# Mutating an antibody Fv against an archaeal S26 signal peptidase

The starting design was an antibody Fv that sat with its CDR-H3 along the strands of an S26 family signal peptidase from a Candidatus Aenigmatarchaeota archaeon. Nothing here was measured: the structures and binding outcomes are all predictions.

Target sequence: MLPLSRYRVTGRSMEPNFFDGDYVIAFSYIFNKPKIGDVIVFKKGKMFLIKRIEKAGDIKIVVTGDNSKNKFIVYKKDILGKVISRI

Starting Fv: VH: EVQLVESGGGLIQPGGSLRLSCSASEFTFSSYPMTWVRQAPGKGLEWVSIIIFGGSTDYADSVKGRFSISRDDSRNTLYLQMNSLRAEDTAVYYCARVEAIVGEDEPIVIFDIWGQGTMVTVSS VL: QSALTQPPSASGSPGQSVTISCTGTRSNIGRYNFVSWYQQHPGKAPKLIISEVSKRPSGVPARFSGSKSGNRASLTVSGLQTEDEADYYCSSGTDSDTLVVFGTGTKVTVL

Folding the sequences together gives this model.
């Protein structure tokens, strides 16, 4: 079973690679590890966020936006998938 | 056309159990979070539960510990298991599709497609 | 937690405008730009007509518009038509333990 998910992007934090109103498809990390440069969707509390991996540790991942300076620590359990396409 | 169809409602006594189903068609069910919302007769809408991609769930305080949301993506079906039913659980139960939105601090609260509902009556 | 406050009813003649308020707090409407409005005709399911304060889904007539200021959101139905007679519910994301809070509902009557 392929764990695909669809999201509508809002805000400007991933410009110029993703714009408000874009749709993306994310694929869960089943066989792969998160890698630097991957764009991921993850859950933070009651919210979904889209960011790019800047540092990838065994348990913790540091992410940032393409158009923001804010960094987040993300645990692998909270990753919903890697963005694999824009539609 | 995209459709959601609920079933499994009925008359049940207090303390009883009931399982609701929601059958989805004409969209990729596995790609969307799904939610239950209820409406007591003559009253407004009340959120009940959500299941997001990856199987994470959340519940309204009024049903936590008594209700369980689940999904079977191979059957395009959402479920709500309702246990220890009370009179105040009497309502029309709607399933709804969630528009998943990603961004900076964006809550997952937009319900874009609704079923027609199934009536649950909890009465002695 | 607490429902968002809406007037119980509103009315207008065909062609007029009706505005429905939805009052919340700093922890919901005041914090998030994720106010939705749902239209519900008698005996029918709710239908999403506004999301993200002011965005109309495809197929929703332009006479429906939304806005917010501070802790209060508004839905305006301009050029009122008889099929607009329905119940209207707002909703918002919230900081509390619940995922979403709905408004108390407003019955719009077309005179």
């Amino acid at each position: 079973m392929l764990p695909l998910s669809r999201y509508r992007v809002t805000g400007r934090s991933m410009e110029p690679n993703f714009f408000d109103g874009d749709y993306v498809i994310a694929f869960s990390y089943i066989f792969n590890k998160p890698k630097i440069g991957d764009v991921i969707v993850f859950k933070k509390g009651k919210m979904f966020l889209i960011k790019r991996i800047e540092k990838a540790g065994d348990i913790k991942i540091v992410v940032t936006g393409d158009n923001s300076k804010n960094k987040f620590i993300v645990y692998k359990k909270d990753i919903l998938g890697k963005v694999i396409s824009r539609i | 056309e995209v459709q959601l169809v609920e079933s499994g409602g009925g008359l049940i006594q207090p303390g009883g159990s009931l399982r609701l189903s929601c059958s989805a068609s004409e969209f990729t069910f596995s790609s969307y979070p799904m939610t239950w919302v209820r409406q007591a007769p003559g009253k407004g809408l009340e959120w009940v539960s959500i299941i997001i991609f990856g199987g994470s769930t959340d519940y309204a305080d009024s049903v936590k510990g008594r209700f369980s949301i689940s999904r079977d993506d191979s059957r395009n079906t959402l479920y709500l298991q309702m246990n220890s039913l009370r009179a105040e659980d009497t309502a029309v139960y709607y399933c709804a599709r969630v528009e998943a939105i990603v961004g900076e601090d964006e809550p997952i609260v937009i319900f874009d497609i609704w079923g027609q509902g199934t009536m649950v009556t909890v009465s002695s | 937690q607490s429902a968002l406050t809406q007037p119980p009813s509103a009315s207008g003649s065909p062609g007029q405008s009706v505005t429905i308020s939805c009052t919340g707090t700093r922890s919901n409407i005041g914090r998030y730009n994720f106010v939705s409005w749902y239209q519900q005709h008698p005996g029918k399911a709710p239908k999403l007509i506004i999301s993200e304060v002011s965005k109309r889904p495809s197929g929703v007539p332009a006479r429906f518009s939304g806005s917010k200021s501070g802790n209060r959101a508004s839905l305006t139905v301009s050029g009122l038509q008889t099929e607009d007679e329905a119940d209207y519910y707002c909703s918002s994301g919230t900081d509390s333990d619940t995922l979403v809070v709905f408004g108390t509902g407003t019955k719009v009557t077309v005179l």

H: and L: mark heavy- and light-chain residues, and target residues have no prefix. Numbering runs sequentially along each chain, without an antibody scheme.

In CDR-H3, H:A100, H:V102 and H:G103 made backbone hydrogen bonds with the target's R8, T10 and F48, while H:V102 reached into a hydrophobic pocket. H:E99 and L:E52 both formed salt bridges with R8. Around this core, CDR-H1 met R6, CDR-H2 lay against S5, K43, F48 and L80, and CDR-L3 touched K46.

Each variant was built on and compared with the baseline, meaning the best design so far.

## H:Y32→K and L:Y32→L

With H:Y32→K and L:Y32→L together, predicted binding was far weaker. The heavy-chain tyrosine had hydrogen-bonded to R6, while the light-chain one only grazed M47. Lysine beside R6 may have been repelled, but the variant could not be placed reliably, and neither mutation was tested alone.

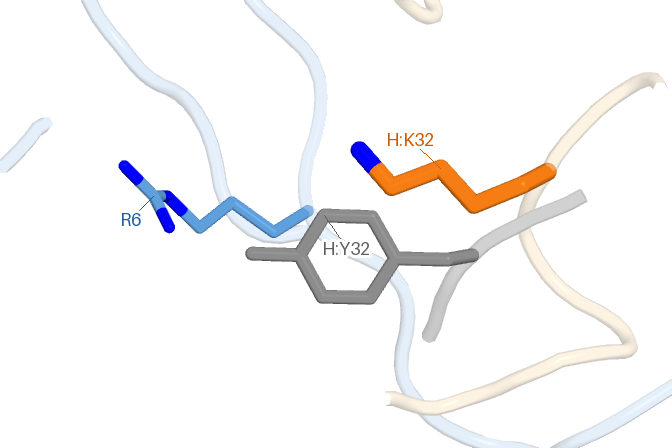
H:Y32→K beside target R6, with the old side chain gray, the new one orange and the target blue. In every panel, a dashed line is a polar contact in that particular model; the description keeps to bonds found in a majority of the models.

## H:V102→M

Predicted affinity fell sharply with H:V102→M. Valine had nestled among Y7, V9, V41, F48, L49 and I50 while its backbone paired with R8 and T10. No dependable pose emerged for methionine, which was probably too long to fit without disturbing that pairing.

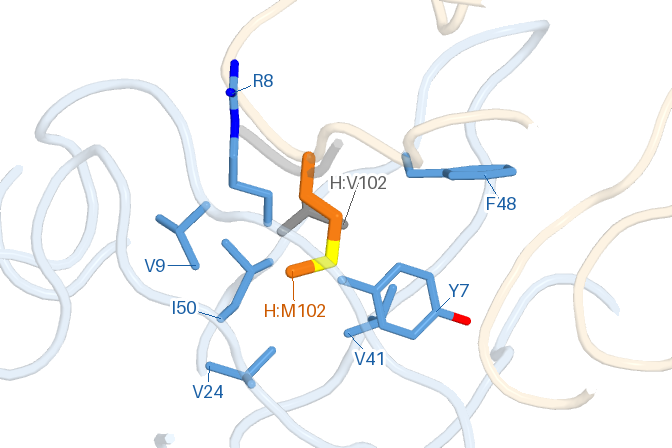
H:V102→M among target Y7, V9, V41, F48 and I50.

## H:I101→K

The H:I101→K variant was predicted to bind worse. Isoleucine had rested against R8 and T10. Lysine's placement was uncertain, but trading a branched, strand-favoring residue for a positive charge near R8 is a plausible cost.

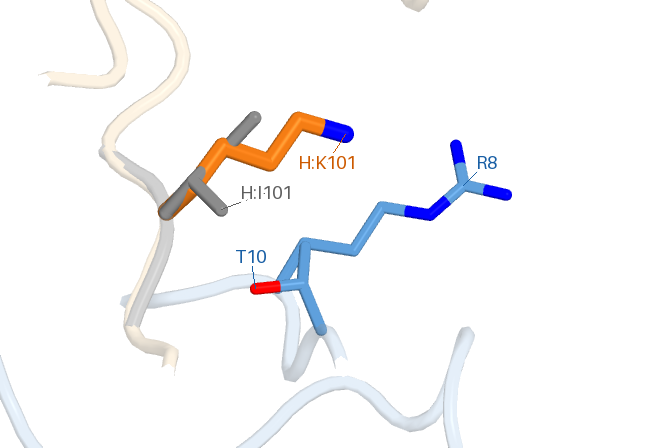
H:I101→K next to target R8 and T10.

## H:I101→Q and H:I108→D

Combining H:I101→Q with H:I108→D made the Fv much less likely to bind, by the model. The first isoleucine had contacted R8 and T10, and the second F48. Putting a carboxylate against an aromatic ring may have been costly, though there was no trustworthy structure and the two effects cannot be separated.

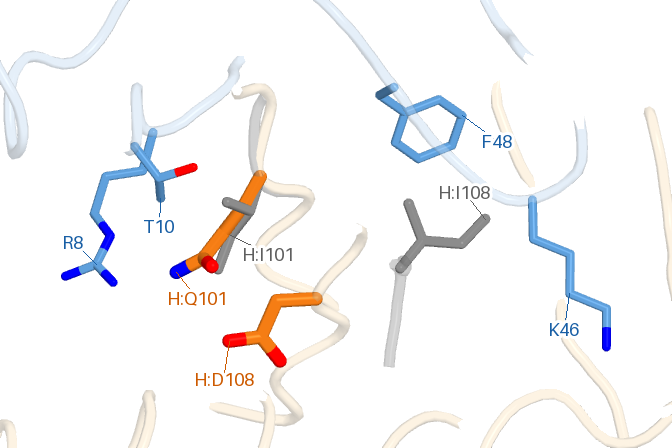
H:I101→Q and H:I108→D with target R8, T10, K46 and F48.

## H:I101→D and H:G103→W

H:I101→D plus H:G103→W gave far weaker predicted binding and no settled pose. Aspartate removed the hydrophobic side chain that had covered R8 and T10, and tryptophan added bulk where glycine had paired with the F48 backbone. Either could have disrupted the loop.

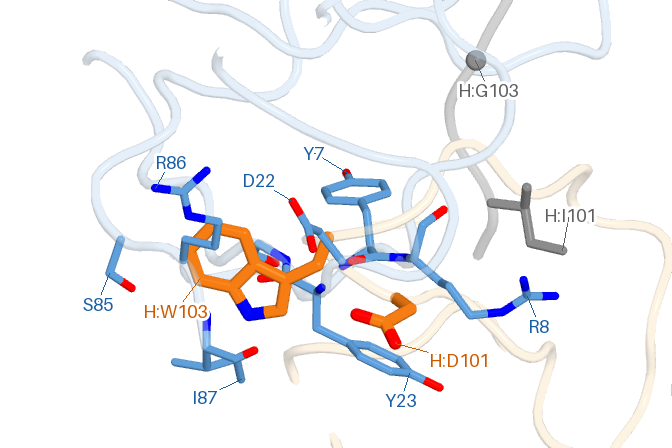
H:G103→W and H:I101→D laid onto the earlier design's pose, with target residues including Y7, R8, Y23 and R86.

## H:E99→L and H:V102→I

The variant carrying H:E99→L and H:V102→I was predicted to bind much worse, so the starting design remained the baseline. Leucine could not keep glutamate's salt bridge to R8, and isoleucine enlarged the pocket residue. Both are reasonable suspects, but the model gave no reliable arrangement to inspect.

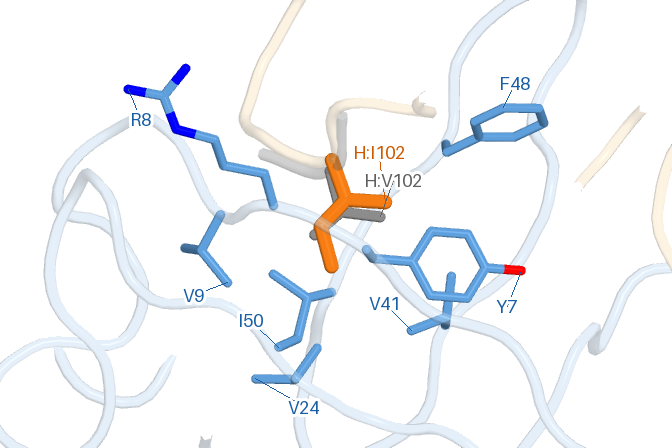
H:V102→I among target Y7, V9, V41, F48 and I50.

## H:S31→L and H:E106→Q

Predicted affinity rose sharply with H:S31→L and H:E106→Q, and both entered the baseline. Serine had offered only a backbone hydrogen bond to R6. Leucine kept it and added packing against L4, S5, R6 and I25. Meanwhile, position 106 left T10 and just brushed K46, and H:E106's negative charge was gone. L:L99 also lost its K46 contact. The new hydrophobic packing looks the likelier cause of the gain, but no variant isolated it.

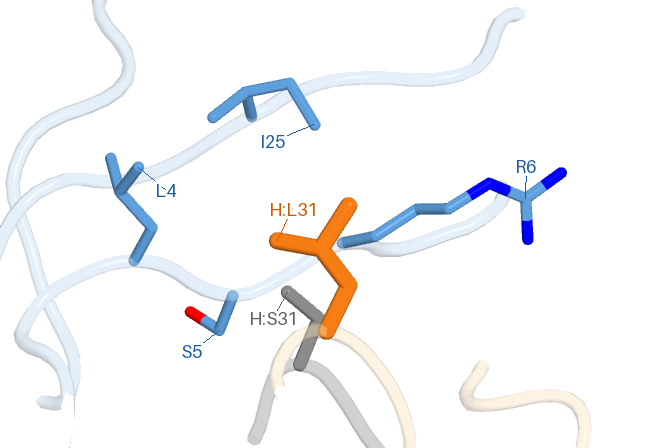
H:S31→L with target L4, S5, R6 and I25.

## H:V102→A

H:V102→A made predicted binding stronger and was carried forward. Alanine gave up valine's contacts with V9 and V41 but kept Y7, F48, I50 and the backbone bonds to R8 and T10. L:L99 also returned to K46. Given the methionine and isoleucine variants, a small side chain may let the backbone seat more comfortably, which seems to matter more than filling the pocket.

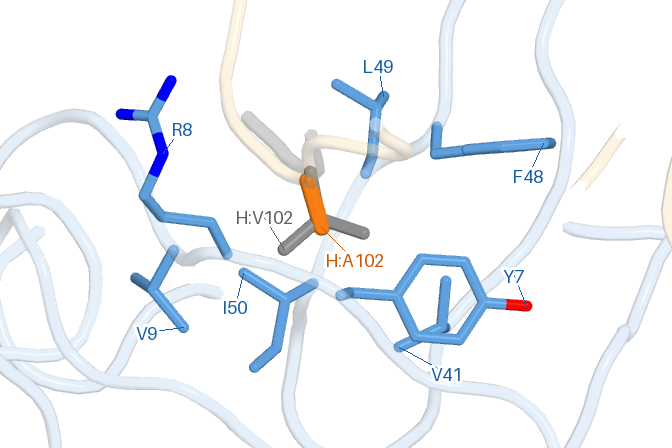
H:V102→A with target Y7, V9, V41, F48 and I50.

## H:A100→S

After H:A100→S, the model rated the Fv less likely to bind. Serine preserved alanine's packing with Y7 and F48 and its backbone bond to R8, so the contacts do not explain the loss. Possibly the hydroxyl shed water between the aromatic rings without finding a new partner.

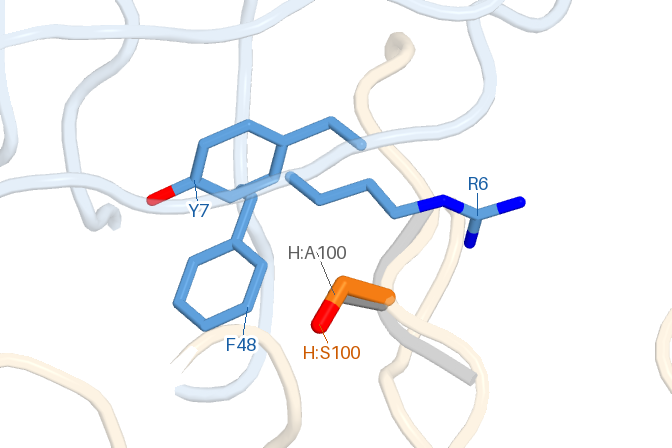
H:A100→S near target R6, Y7 and F48.

## H:S30→Y

H:S30→Y left predicted affinity about unchanged and was not kept. Serine had hardly reached L4, whereas tyrosine lay against both L2 and L4. Elsewhere, H:E104 exchanged a salt bridge with K51 for a hydrogen bond to the S13 backbone. The extra contact brought no clear net benefit.

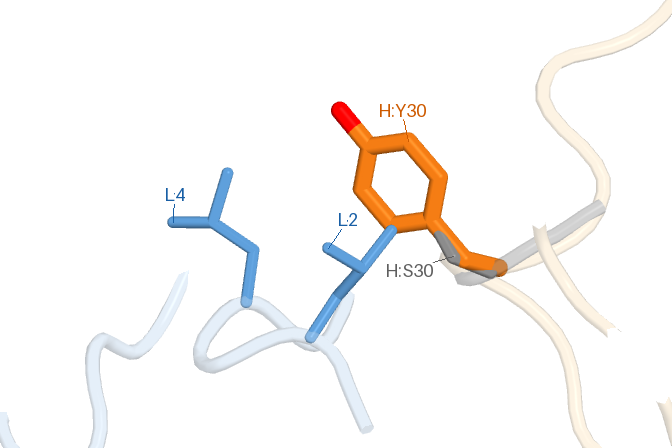
H:S30→Y alongside target L2 and L4.

## H:I101→P

Predicted affinity fell with H:I101→P. Isoleucine's packing against R8 and T10 gave way to glancing contacts with those residues, Y7 and F48. H:I52 lost K43, although H:E99 gained contact with Y23 and H:A102 added a hydrogen bond to T10. Every variant that replaced this isoleucine did worse, suggesting that its branched hydrophobic shape suited the strand.

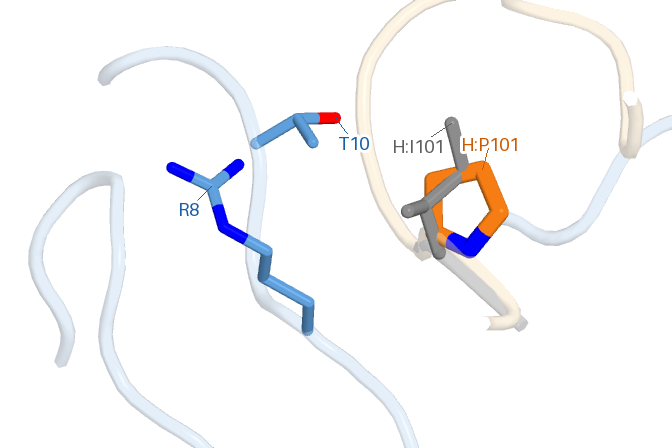
H:I101→P beside target R8 and T10.

## H:P107→Y and L:D97→N

Together, H:P107→Y and L:D97→N weakened predicted binding. Proline had only skimmed K46 and M47, while tyrosine packed against both and hydrogen-bonded to K46. Light-chain position 97 stayed at the fringe of K46, and L:L99 lost its hold there. The contacts give no clear explanation, though losing proline's rigidity may have contributed.

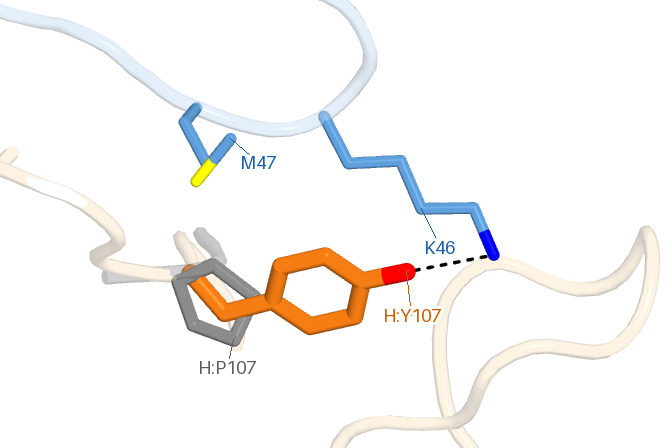
H:P107→Y with target K46 and M47.

## H:G103→F

H:G103→F left the Fv far less likely to bind, by the model. Glycine had hydrogen-bonded to the F48 backbone, and the phenylalanine variant had no convincing placement. This single mutation echoed the earlier tryptophan pair, suggesting that the site lacks room for a ring or needs backbone angles that favor glycine.

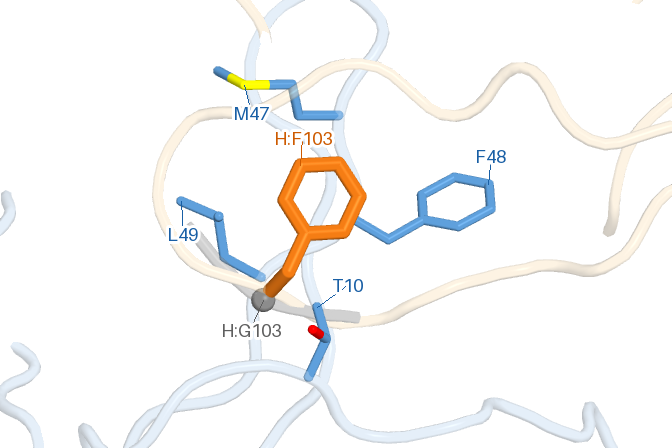
H:G103→F near target T10, M47, F48 and L49.

## H:S56→P

With H:S56→P, the Fv was predicted to bind worse. Serine's faint contact with K43 disappeared, and proline made no steady one, while H:D105 gained packing against M47. Such small shifts explain little, but proline may have strained the CDR-H2 turn.

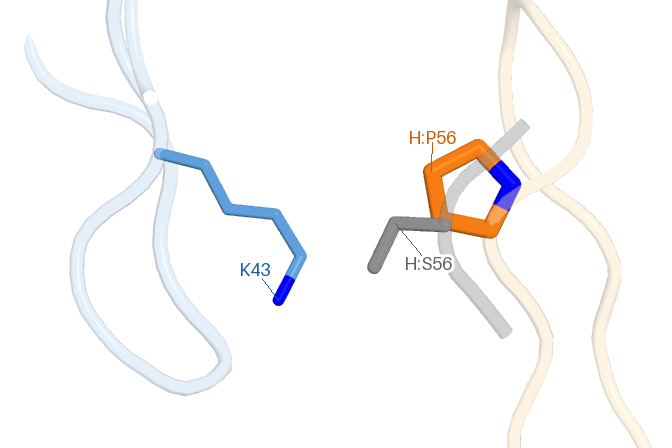
H:S56→P beside target K43.

## H:I108→S

The H:I108→S variant was predicted to bind better and became the baseline. Serine still touched F48, as isoleucine had, and the differences lay elsewhere. H:F53 gained L80, H:D105 formed a salt bridge with K44, and H:E104 traded its K51 salt bridge for packing against G11. A small neutral residue may have let the loop resettle without the charge that aspartate brought in the earlier pair.

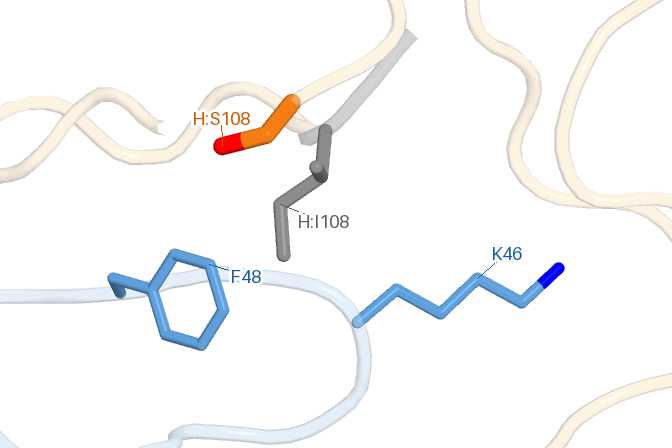
H:I108→S with target K46 and F48.

## H:P107→A

Predicted binding was weaker with H:P107→A. Alanine kept proline's M47 contact and added F48 and a backbone bond to K46. New hydrogen bonds also joined H:Y32 to R6 and L:T94 to K46. However, the H:D105 salt bridge to K44 was lost, along with H:E104's contact with G11 and L:Y32's with M47. Both variants at this position fit the idea that proline held the loop in a useful shape.

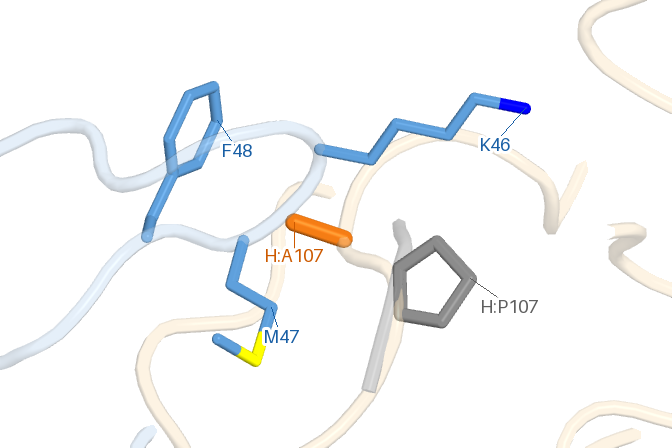
H:P107→A with target K46, M47 and F48.

## The resulting design and what the target favors

The best design carried H:S31→L, H:V102→A, H:E106→Q and H:I108→S. It was predicted to bind far better than the start, with a confidently modelled interface.

Final Fv: VH: EVQLVESGGGLIQPGGSLRLSCSASEFTFSLYPMTWVRQAPGKGLEWVSIIIFGGSTDYADSVKGRFSISRDDSRNTLYLQMNSLRAEDTAVYYCARVEAIAGEDQPSVIFDIWGQGTMVTVSS VL: QSALTQPPSASGSPGQSVTISCTGTRSNIGRYNFVSWYQQHPGKAPKLIISEVSKRPSGVPARFSGSKSGNRASLTVSGLQTEDEADYYCSSGTDSDTLVVFGTGTKVTVL

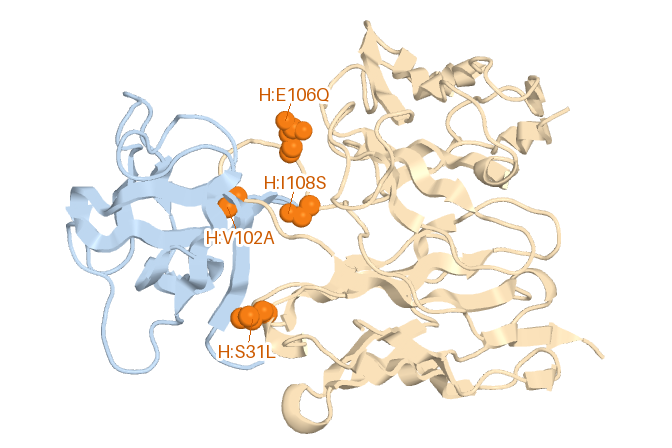
The whole final complex, with the target pale blue, the binder pale orange and the side chains that differ from the start as orange spheres.

The predictions favor a CDR-H3 whose backbone pairs closely with R8, T10 and F48. That means alanine at H:100 and H:102, branched hydrophobic isoleucine at H:101 and glycine at H:103, supported by proline at H:107 and small, neutral serine at H:108. They also favor leucine at H:31 against L4, S5 and R6, although it was only tested alongside glutamine at H:106. The R8 salt bridges from H:E99 and L:E52 and the R6 contact from H:Y32 appeared in the final design, but their separate contributions were not established.

The predictions argue against bulk at H:102 or H:103, a hydroxyl at H:100, proline at H:56 or H:101, and new positive charge near R8 and possibly R6. Extra contacts alone were a poor guide: on this target, making room for the loop's backbone appeared to count for more.